Researcher: The target is an aspartate/glutamate racemase family protein from Chelonobacter oris, possibly a single domain of it, and the binder is a nanobody.

Target sequence: MKTIGVIGGMSPESTALYYSKINRGVNLYLGKNHSADLLLHSVDFETIVELQKNGEWVQAGQLLAQSAVMLEKMGADGLLLAA

Starting nanobody: QVQLQESGGGLVQAGGSLRLSCAASGHTFGFIGMGWFRQAPGKEREFVGAINLFLGRKSYADSVKDRFTISRDNAKNTVYLEMNNLKPEDTAVYYCAASNFFVKVGFSPEDMQYWGQGTQVTVSS

Folding the sequences together gives this model.
Amino acid sequence: MKTIGVIGGMSPESTALYYSKINRGVNLYLGKNHSADLLLHSVDFETIVELQKNGEWVQAGQLLAQSAVMLEKMGADGLLLAA
Amino acid sequence: QVQLQESGGGLVQAGGSLRLSCAASGHTFGFIGMGWFRQAPGKEREFVGAINLFLGRKSYADSVKDRFTISRDNAKNTVYLEMNNLKPEDTAVYYCAASNFFVKVGFSPEDMQYWGQGTQVTVSS
């Protein structure tokens, strides 16, 4: 896998942990100074929180699907949902 | 918590067809991939196929390509595995699995975060 697309921001803090774990994992696998080739779309957390609080799971899913489409178009070879 | 429940397994003659279902319950918001693995006696659990829940992209193991089809209900919390032209080699426990990750090249068991209990498929010759 060349480029990892990450849908994150839910929360920003958890996404930071995913970022660190992804890079650590790639480095452990490949050694030396290898790190992940990574694209991140960090959504606005409040937008997701409001949709979830109002039970609007379909709309939340559509927002994340838009992120997935964008990341695929930018060259992501795999997608990770960091939630 | 997320729970995955398989159904539709059973005994079928070679050349026959079977449809497995996997219903997901609980907080499924974090899934991006859902799919199927199988484990035959004395073998490792192996990837069968998966679907990307956002993009609709599908991935299949070479051994089942053109015979098995993954589909998803419009309600989105159920995926199906249609198995056609079944062979004795397809005999296994079939597991539904879900992940926050999806790639087209396929998956290993370590990529999956949630597992069902499995359903037995037996293909007699």
């Amino acid at each position: 896998m060349k480029t990892i697309g990450v849908i994150g921001g839910m929360s920003p803090e958890s996404t930071a942990l995913y970022y660190s774990k992804i890079n650590r994992g790639v480095n452990l696998y490949l050694g030396k100074n290898h790190s992940a080739d990574l694209l991140l779309h960090s959504v606005d957390f409040e937008t997701i929180v409001e949709l979830q609080k109002n039970g609007e799971w379909v709309q939340a899913g559509q927002l994340l699907a838009q992120s997935a489409v964008m990341l695929e178009k930018m060259g992501a070879d795999g997608l990770l949902l960091a939630a | 918590q997320v729970q995955l429940q398989e159904s539709g397994g059973g005994l079928v003659q070679a050349g026959g067809s079977l449809r497995l279902s996997c219903a997901a319950s609980g907080h499924t918001f974090g899934f991006i991939g859902m799919g199927w693995f199988r484990q035959a006696p004395g073998k490792e659990r192996e990837f069968v196929g998966a679907i990307n829940l956002f993009l609709g992209r599908k991935s299949y193991a070479d051994s089942v390509k053109d015979r098995f089809t993954i589909s998803r209900d419009n309600a989105k919390n159920t995926v199906y595995l249609e198995m056609n032209n079944l062979k004795p080699e397809d005999t296994a426990v079939y597991y539904c699995a879900a992940s926050n990750f999806f790639v087209k090249v396929g998956f290993s068991p370590e990529d999956m975060q949630y597992w069902g209990q499995g359903t037995q498929v037996t293909v007699s010759s």

What does the site look like?

Modeller: Numbering runs sequentially along each chain, with no antibody scheme. The target offers a largely hydrophobic helical surface, including Leu64, Ala65, Ala68 and Val69, with the acidic Glu72 alongside, and a strand running from Gly78 to Leu81. The binder's CDR1 and CDR2 reach the helical surface, while CDR3 hydrogen-bonds to the strand. All structures and binding outcomes here are computed, and none has experimental support.

Researcher: Does Leu55→Gln, in the binder's CDR2, leave binding better or worse than in the starting design?

Modeller: Worse, by prediction. Leu55 rests against the target's Ala68, Val69, Glu72 and Leu79. Glutamine gains a hydrogen bond to Glu72 but loses Leu79. That bond probably cannot repay the cost of putting an amide on a greasy patch. The starting design remains the current lead.

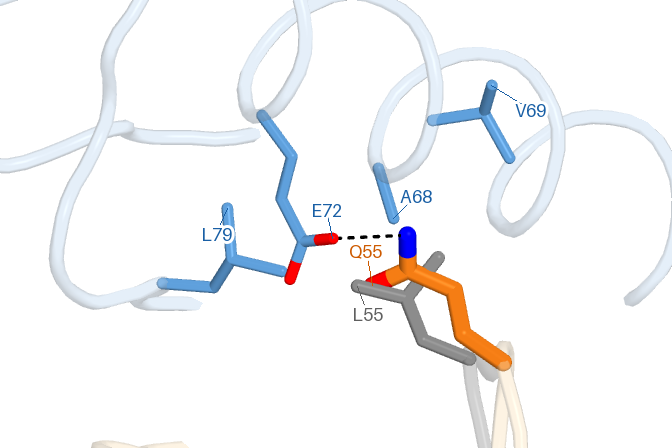
Leu55→Gln beside target Ala68, Val69, Glu72 and Leu79, with the old side chain gray, the new one orange and target residues blue. Here and below, any dashes link polar atoms that lie close in one sampled model; the text counts only contacts that most of the models share.

Researcher: How does a design with Phe102→Trp and Val103→Lys, both in CDR3, compare with the current lead?

Modeller: It is predicted to bind more tightly, and it becomes the current lead. Position 102 keeps its backbone hydrogen bond with the target's Leu79, and position 103 only grazes Asp77 and Gly78, before and after. The contacts don't explain the gain, and neither change can be credited alone.

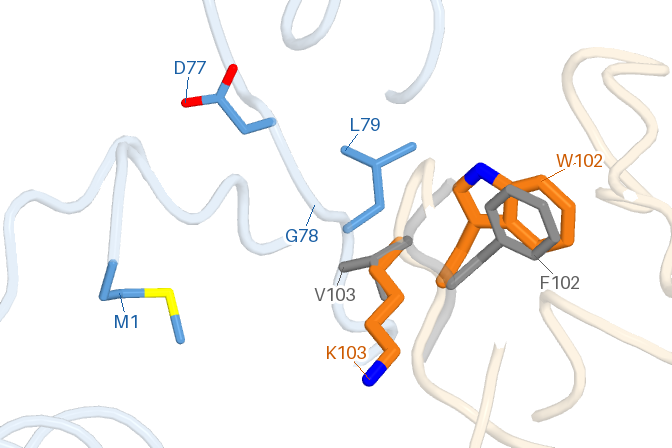
Phe102→Trp and Val103→Lys near target Met1, Asp77, Gly78 and Leu79.

Researcher: True or false: a design with Phe54→Leu and Leu55→Asn binds about as well as the current lead?

Modeller: False; it is predicted to bind worse. In CDR2, Phe54 lies across the target's Leu64, Ala65, Ala68 and Leu81, whereas leucine reaches only Leu64 and Ala65. Asn55 gives up the old hydrophobic contacts and merely brushes Glu72. Both positions lose packing, so this design cannot show which matters.

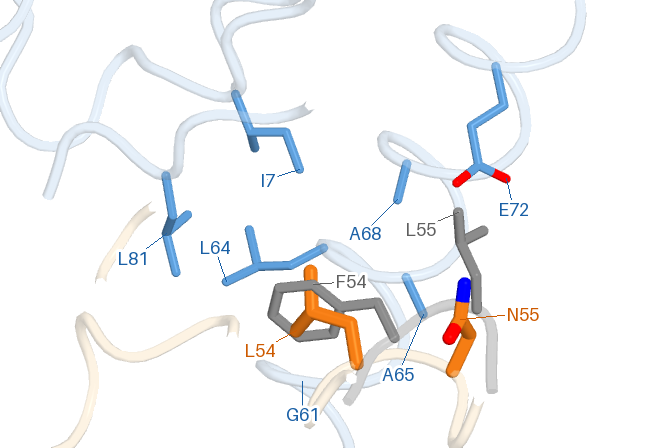
Phe54→Leu and Leu55→Asn among target Ile7, Gly61, Leu64, Ala65, Ala68, Glu72 and Leu81.

Researcher: Does Phe54→Leu on its own improve affinity?

Modeller: No, predicted affinity is about unchanged, so the current lead stays. Leucine again lets go of the target's Ala68 and Leu81, and the neighbouring Leu55 slips off Val69 and Leu79. A smaller hydrophobic residue on Leu64 and Ala65 seems sufficient, which points to Asn55 as the likelier cause of the previous loss.

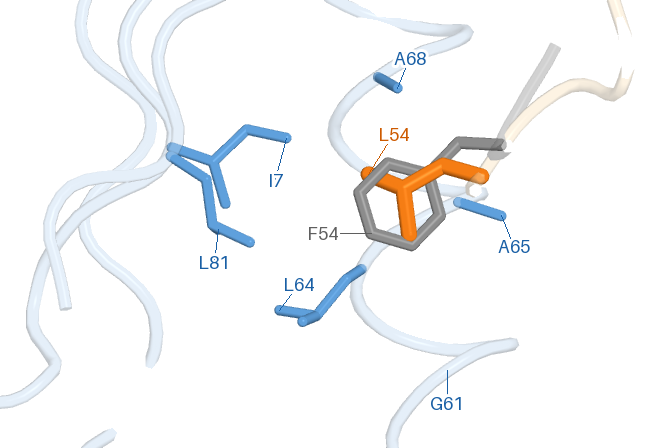
Phe54→Leu with target Ile7, Gly61, Leu64, Ala65, Ala68 and Leu81.

Researcher: If a design with Lys104→Ile in CDR3 were built, would it beat the current lead?

Modeller: Probably not; it is expected to fall short. Lysine makes only glancing contact with the target's Asp77, while isoleucine sits against it. Closer contact need not help: this change removes a positive charge near a carboxylate and puts hydrocarbon there, which may account for the loss.

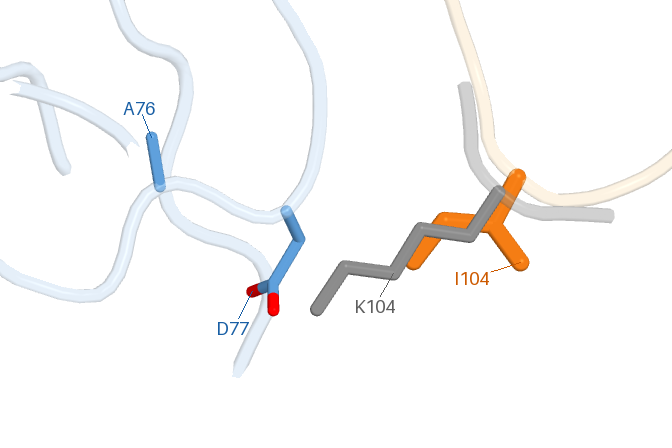
Lys104→Ile beside target Ala76 and Asp77.

Researcher: What does Phe54→Met do to the bound state?

Modeller: Its modelled stability is about unaltered, and the change is not kept. Methionine holds the target's Leu64, Ala65 and Ala68, trading Leu81 for Ile7. Elsewhere, the binder's Ile32 picks up Leu80 and Leu81, and Lys104 closes on Asp77, while Phe29 loses Ile48. Position 54 appears to accept a flexible hydrophobic chain as readily as a ring.

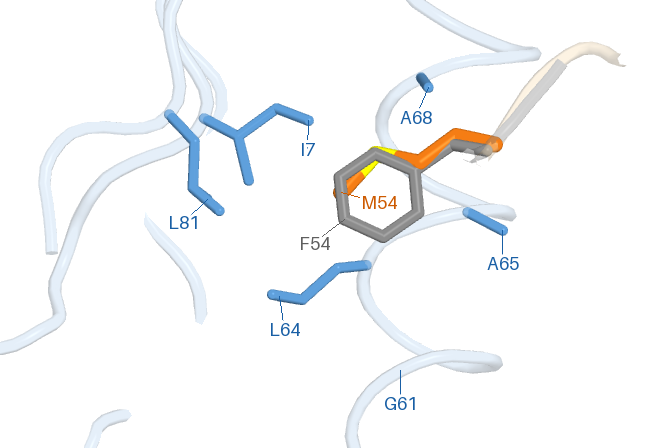
Phe54→Met with target Ile7, Gly61, Leu64, Ala65, Ala68 and Leu81.

Researcher: Is binding better or worse with Leu55→Asn alone?

Modeller: Worse than the current lead, in the prediction. Asparagine hydrogen-bonds to the target's Glu72 but abandons Ala68, Val69 and Leu79. The binder's Phe54 also loses Leu81, although Ile32 gains Leu80 and Leu81. As with glutamine, a polar bond seems a poor exchange for leucine's fit, and this change suffices to cause a loss.

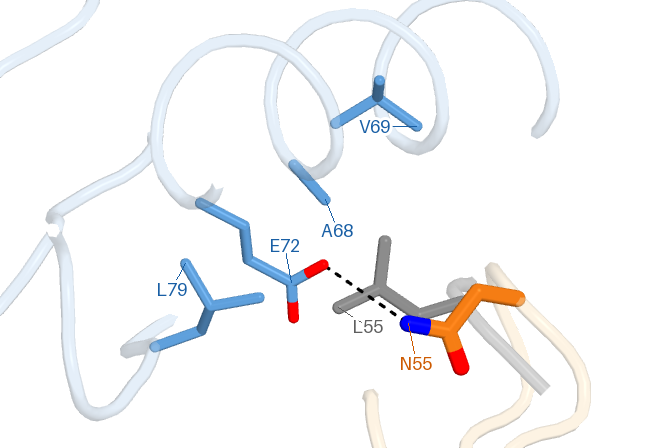
Leu55→Asn beside target Ala68, Val69, Glu72 and Leu79.

Researcher: Describe how a design with Leu55→Glu and Asn100→Ser binds relative to the current lead.

Modeller: It is predicted to bind far more weakly. Glu55 loses leucine's packing and brings a negative charge close to the target's Glu72. In CDR3, Ser100 retains the backbone-to-backbone bond with Leu81, but loses asparagine's additional hydrogen bond to that backbone and its packing against the residue. Repulsion and a looser hold on the strand could both contribute; their shares cannot be separated.

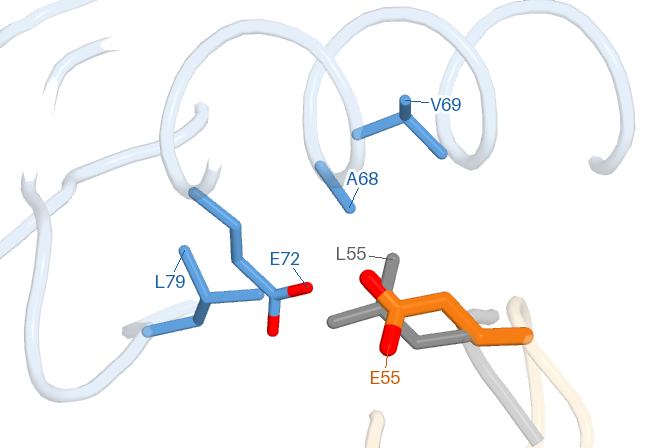
Leu55→Glu beside target Ala68, Val69, Glu72 and Leu79.

Researcher: Suppose I claim that Phe31→Leu, in CDR1, binds about as well as the current lead. Is that true?

Modeller: No; it is predicted to bind better, and it takes over as the current lead. Either side chain only skims the target's Leu81. The binder's Lys104 now settles against Asp77, but the local contacts offer no explanation. An indirect effect on loop shape is possible.

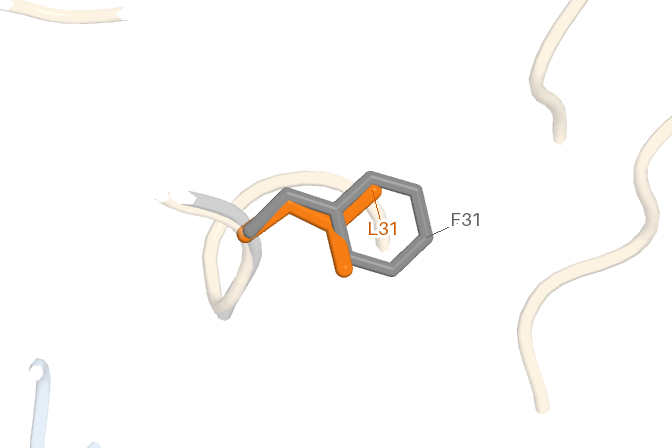
Phe31→Leu, with no target residue close enough to be drawn.

Researcher: With Leu31 in place, does Phe54→Leu raise affinity?

Modeller: No, computed affinity stays about level, and Phe54 remains. Leucine keeps the target's Leu64 and Ala65 and releases Ala68 and Leu81. The binder's Leu55 loses Val69 and Lys104 loses Asp77, apparently at little cost.

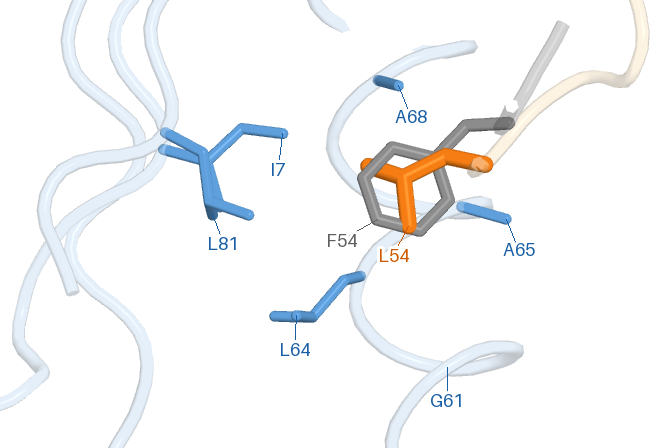
Phe54→Leu amid target Ile7, Gly61, Leu64, Ala65, Ala68 and Leu81.

Researcher: Would a nanobody made with Arg57→Thr, in CDR2, outdo the current lead?

Modeller: Probably not; they are predicted to be about even, so Arg57 stays. Arginine forms a salt bridge with the target's Glu72, and threonine makes no lasting contact. The bridge seems to add little, perhaps because water competes well for both charges.

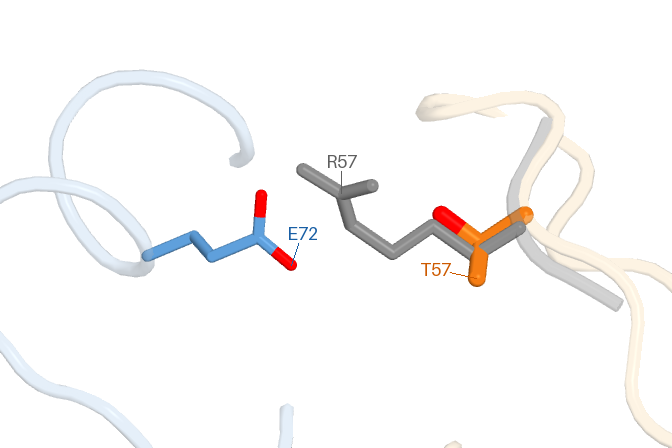
Arg57→Thr with target Glu72.

Researcher: How would you characterise the effect of Leu55→Trp on the bound state?

Modeller: The modelled complex is greatly destabilised. Tryptophan hydrogen-bonds to the backbone of the target's Ala68 and spreads over Ala76, Asp77, Gly78 and Leu79, keeping Glu72 but leaving Val69. Meanwhile the binder's Phe54 shifts from Leu81 to Leu79, and Asn100 stops nestling against Leu81. The bulky ring probably disturbs its neighbours' fit, so size appears to matter here as well as hydrophobicity.

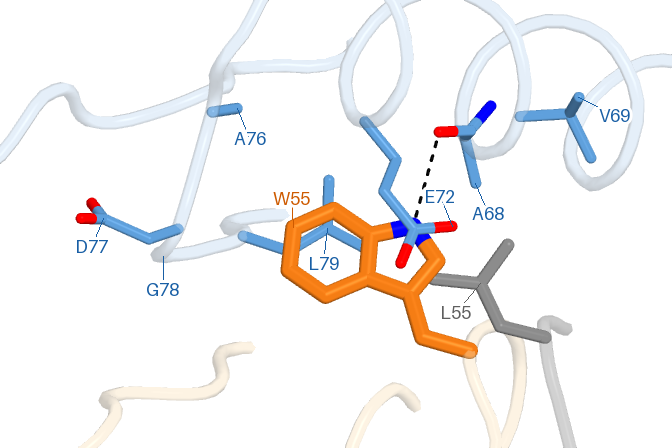
Leu55→Trp with target Ala68, Val69, Glu72, Ala76, Asp77, Gly78 and Leu79.

Researcher: Tell me how the nanobody fares against the current lead with Gly33→Ala, in CDR1.

Modeller: It binds better, according to the prediction, and this design is now the current lead. Neither residue has a steady contact with the target, so contacts cannot explain it. Alanine restricts the backbone more than glycine does and might steady the loop next to the binder's Ile32, though that is an inference.

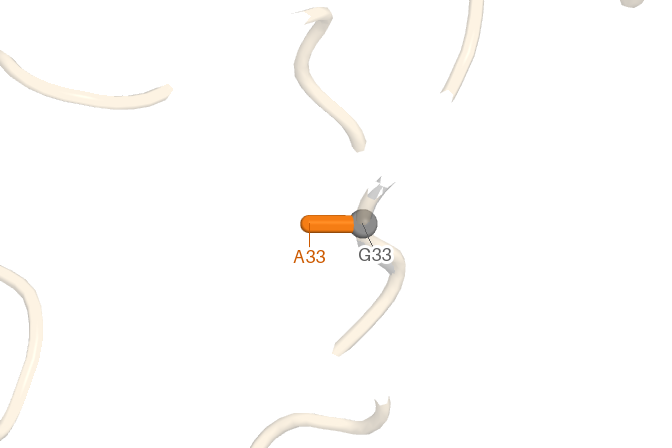
Gly33→Ala, with no target residue near enough to be drawn.

Researcher: How does Phe54→Leu bind compared with this current lead?

Modeller: Its predicted binding is much the same, and it is not adopted. Leucine again covers just the target's Leu64 and Ala65, dropping Ala68 and Leu81. The binder's Leu55 loses Val69, and Asn100 no longer leans on Leu81. The tolerance at position 54 persists alongside Ala33.

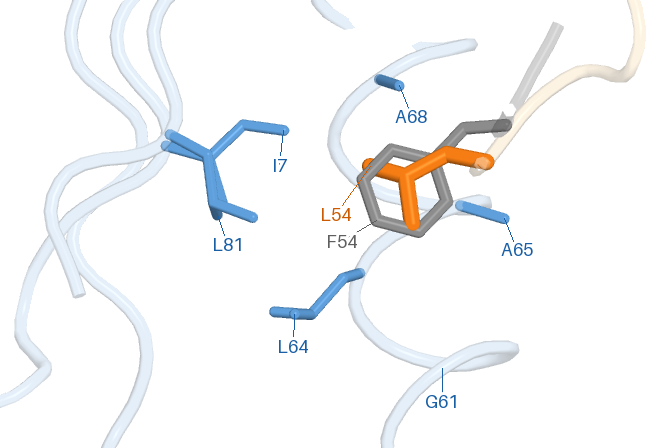
Phe54→Leu surrounded by target Ile7, Gly61, Leu64, Ala65, Ala68 and Leu81.

Researcher: True or false: Phe54→Leu together with Pro109→Val binds about equally to the current lead?

Modeller: True, in the prediction, so the current lead is retained. The contacts lost match those of the previous design, while the binder's Phe101 gains the target's Gly78. Position 109, in CDR3, has no persistent target contact as proline or valine, consistent with its making little difference.

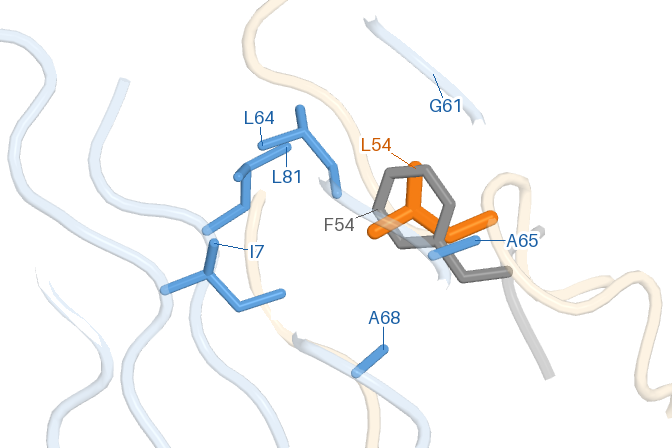
Phe54→Leu next to target Ile7, Gly61, Leu64, Ala65, Ala68 and Leu81.

Researcher: Is Glu110→Asp, in CDR3, a gain in affinity?

Modeller: No, expected affinity is about unchanged, and Glu110 stays. The change shortens the side chain while preserving its charge, and neither form engages the target steadily.

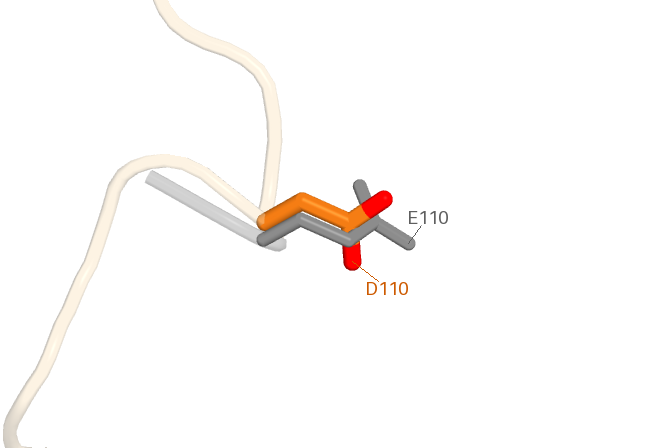
Glu110→Asp, with no target residue close enough to appear.

Researcher: Which design is best overall?

Modeller: The one carrying Phe31→Leu, Gly33→Ala, Phe102→Trp and Val103→Lys. It is predicted to bind far better than the start, with a confidently modelled interface.

Final nanobody: QVQLQESGGGLVQAGGSLRLSCAASGHTFGLIAMGWFRQAPGKEREFVGAINLFLGRKSYADSVKDRFTISRDNAKNTVYLEMNNLKPEDTAVYYCAASNFWKKVGFSPEDMQYWGQGTQVTVSS

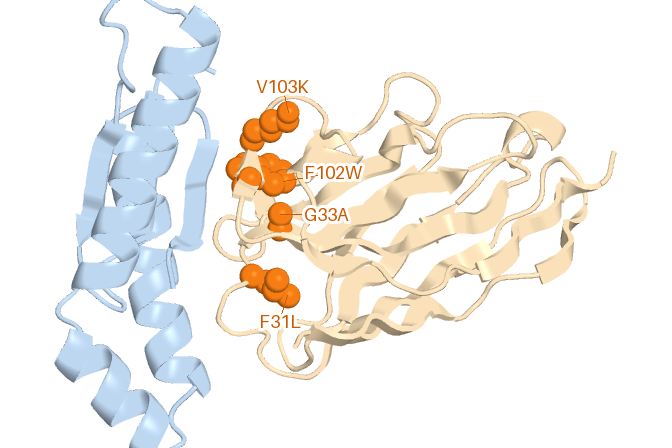
The whole final complex, with the target pale blue, the binder pale orange and side chains that differ from the start as orange spheres.

Researcher: What does this target want from a binder?

Modeller: The predictions favor hydrophobic cover on the helices and hydrogen bonds along the strand. The binder's Phe29 lies against the target's Ile48, Trp57, Ala60 and Leu64, Ile32 against Leu79 and Leu81, and Phe101 against Met1 and Leu80, though none of these was varied. Asn100 bonds to the target's Tyr18 and the Leu81 backbone, and Trp102 pairs its backbone with Leu79.

Binder position 55 is the most demanding of those explored, favoring leucine's moderate, nonpolar shape. Position 54 accepts phenylalanine, leucine or methionine, and the Arg57 salt bridge looks dispensable. The predictions also favor Leu31, Ala33 and the Trp102 and Lys103 pair, for reasons the contacts leave open. They count against polar or bulky residues at 55, against Glu55 combined with Ser100, and against replacing Lys104 with isoleucine beside the target's Asp77.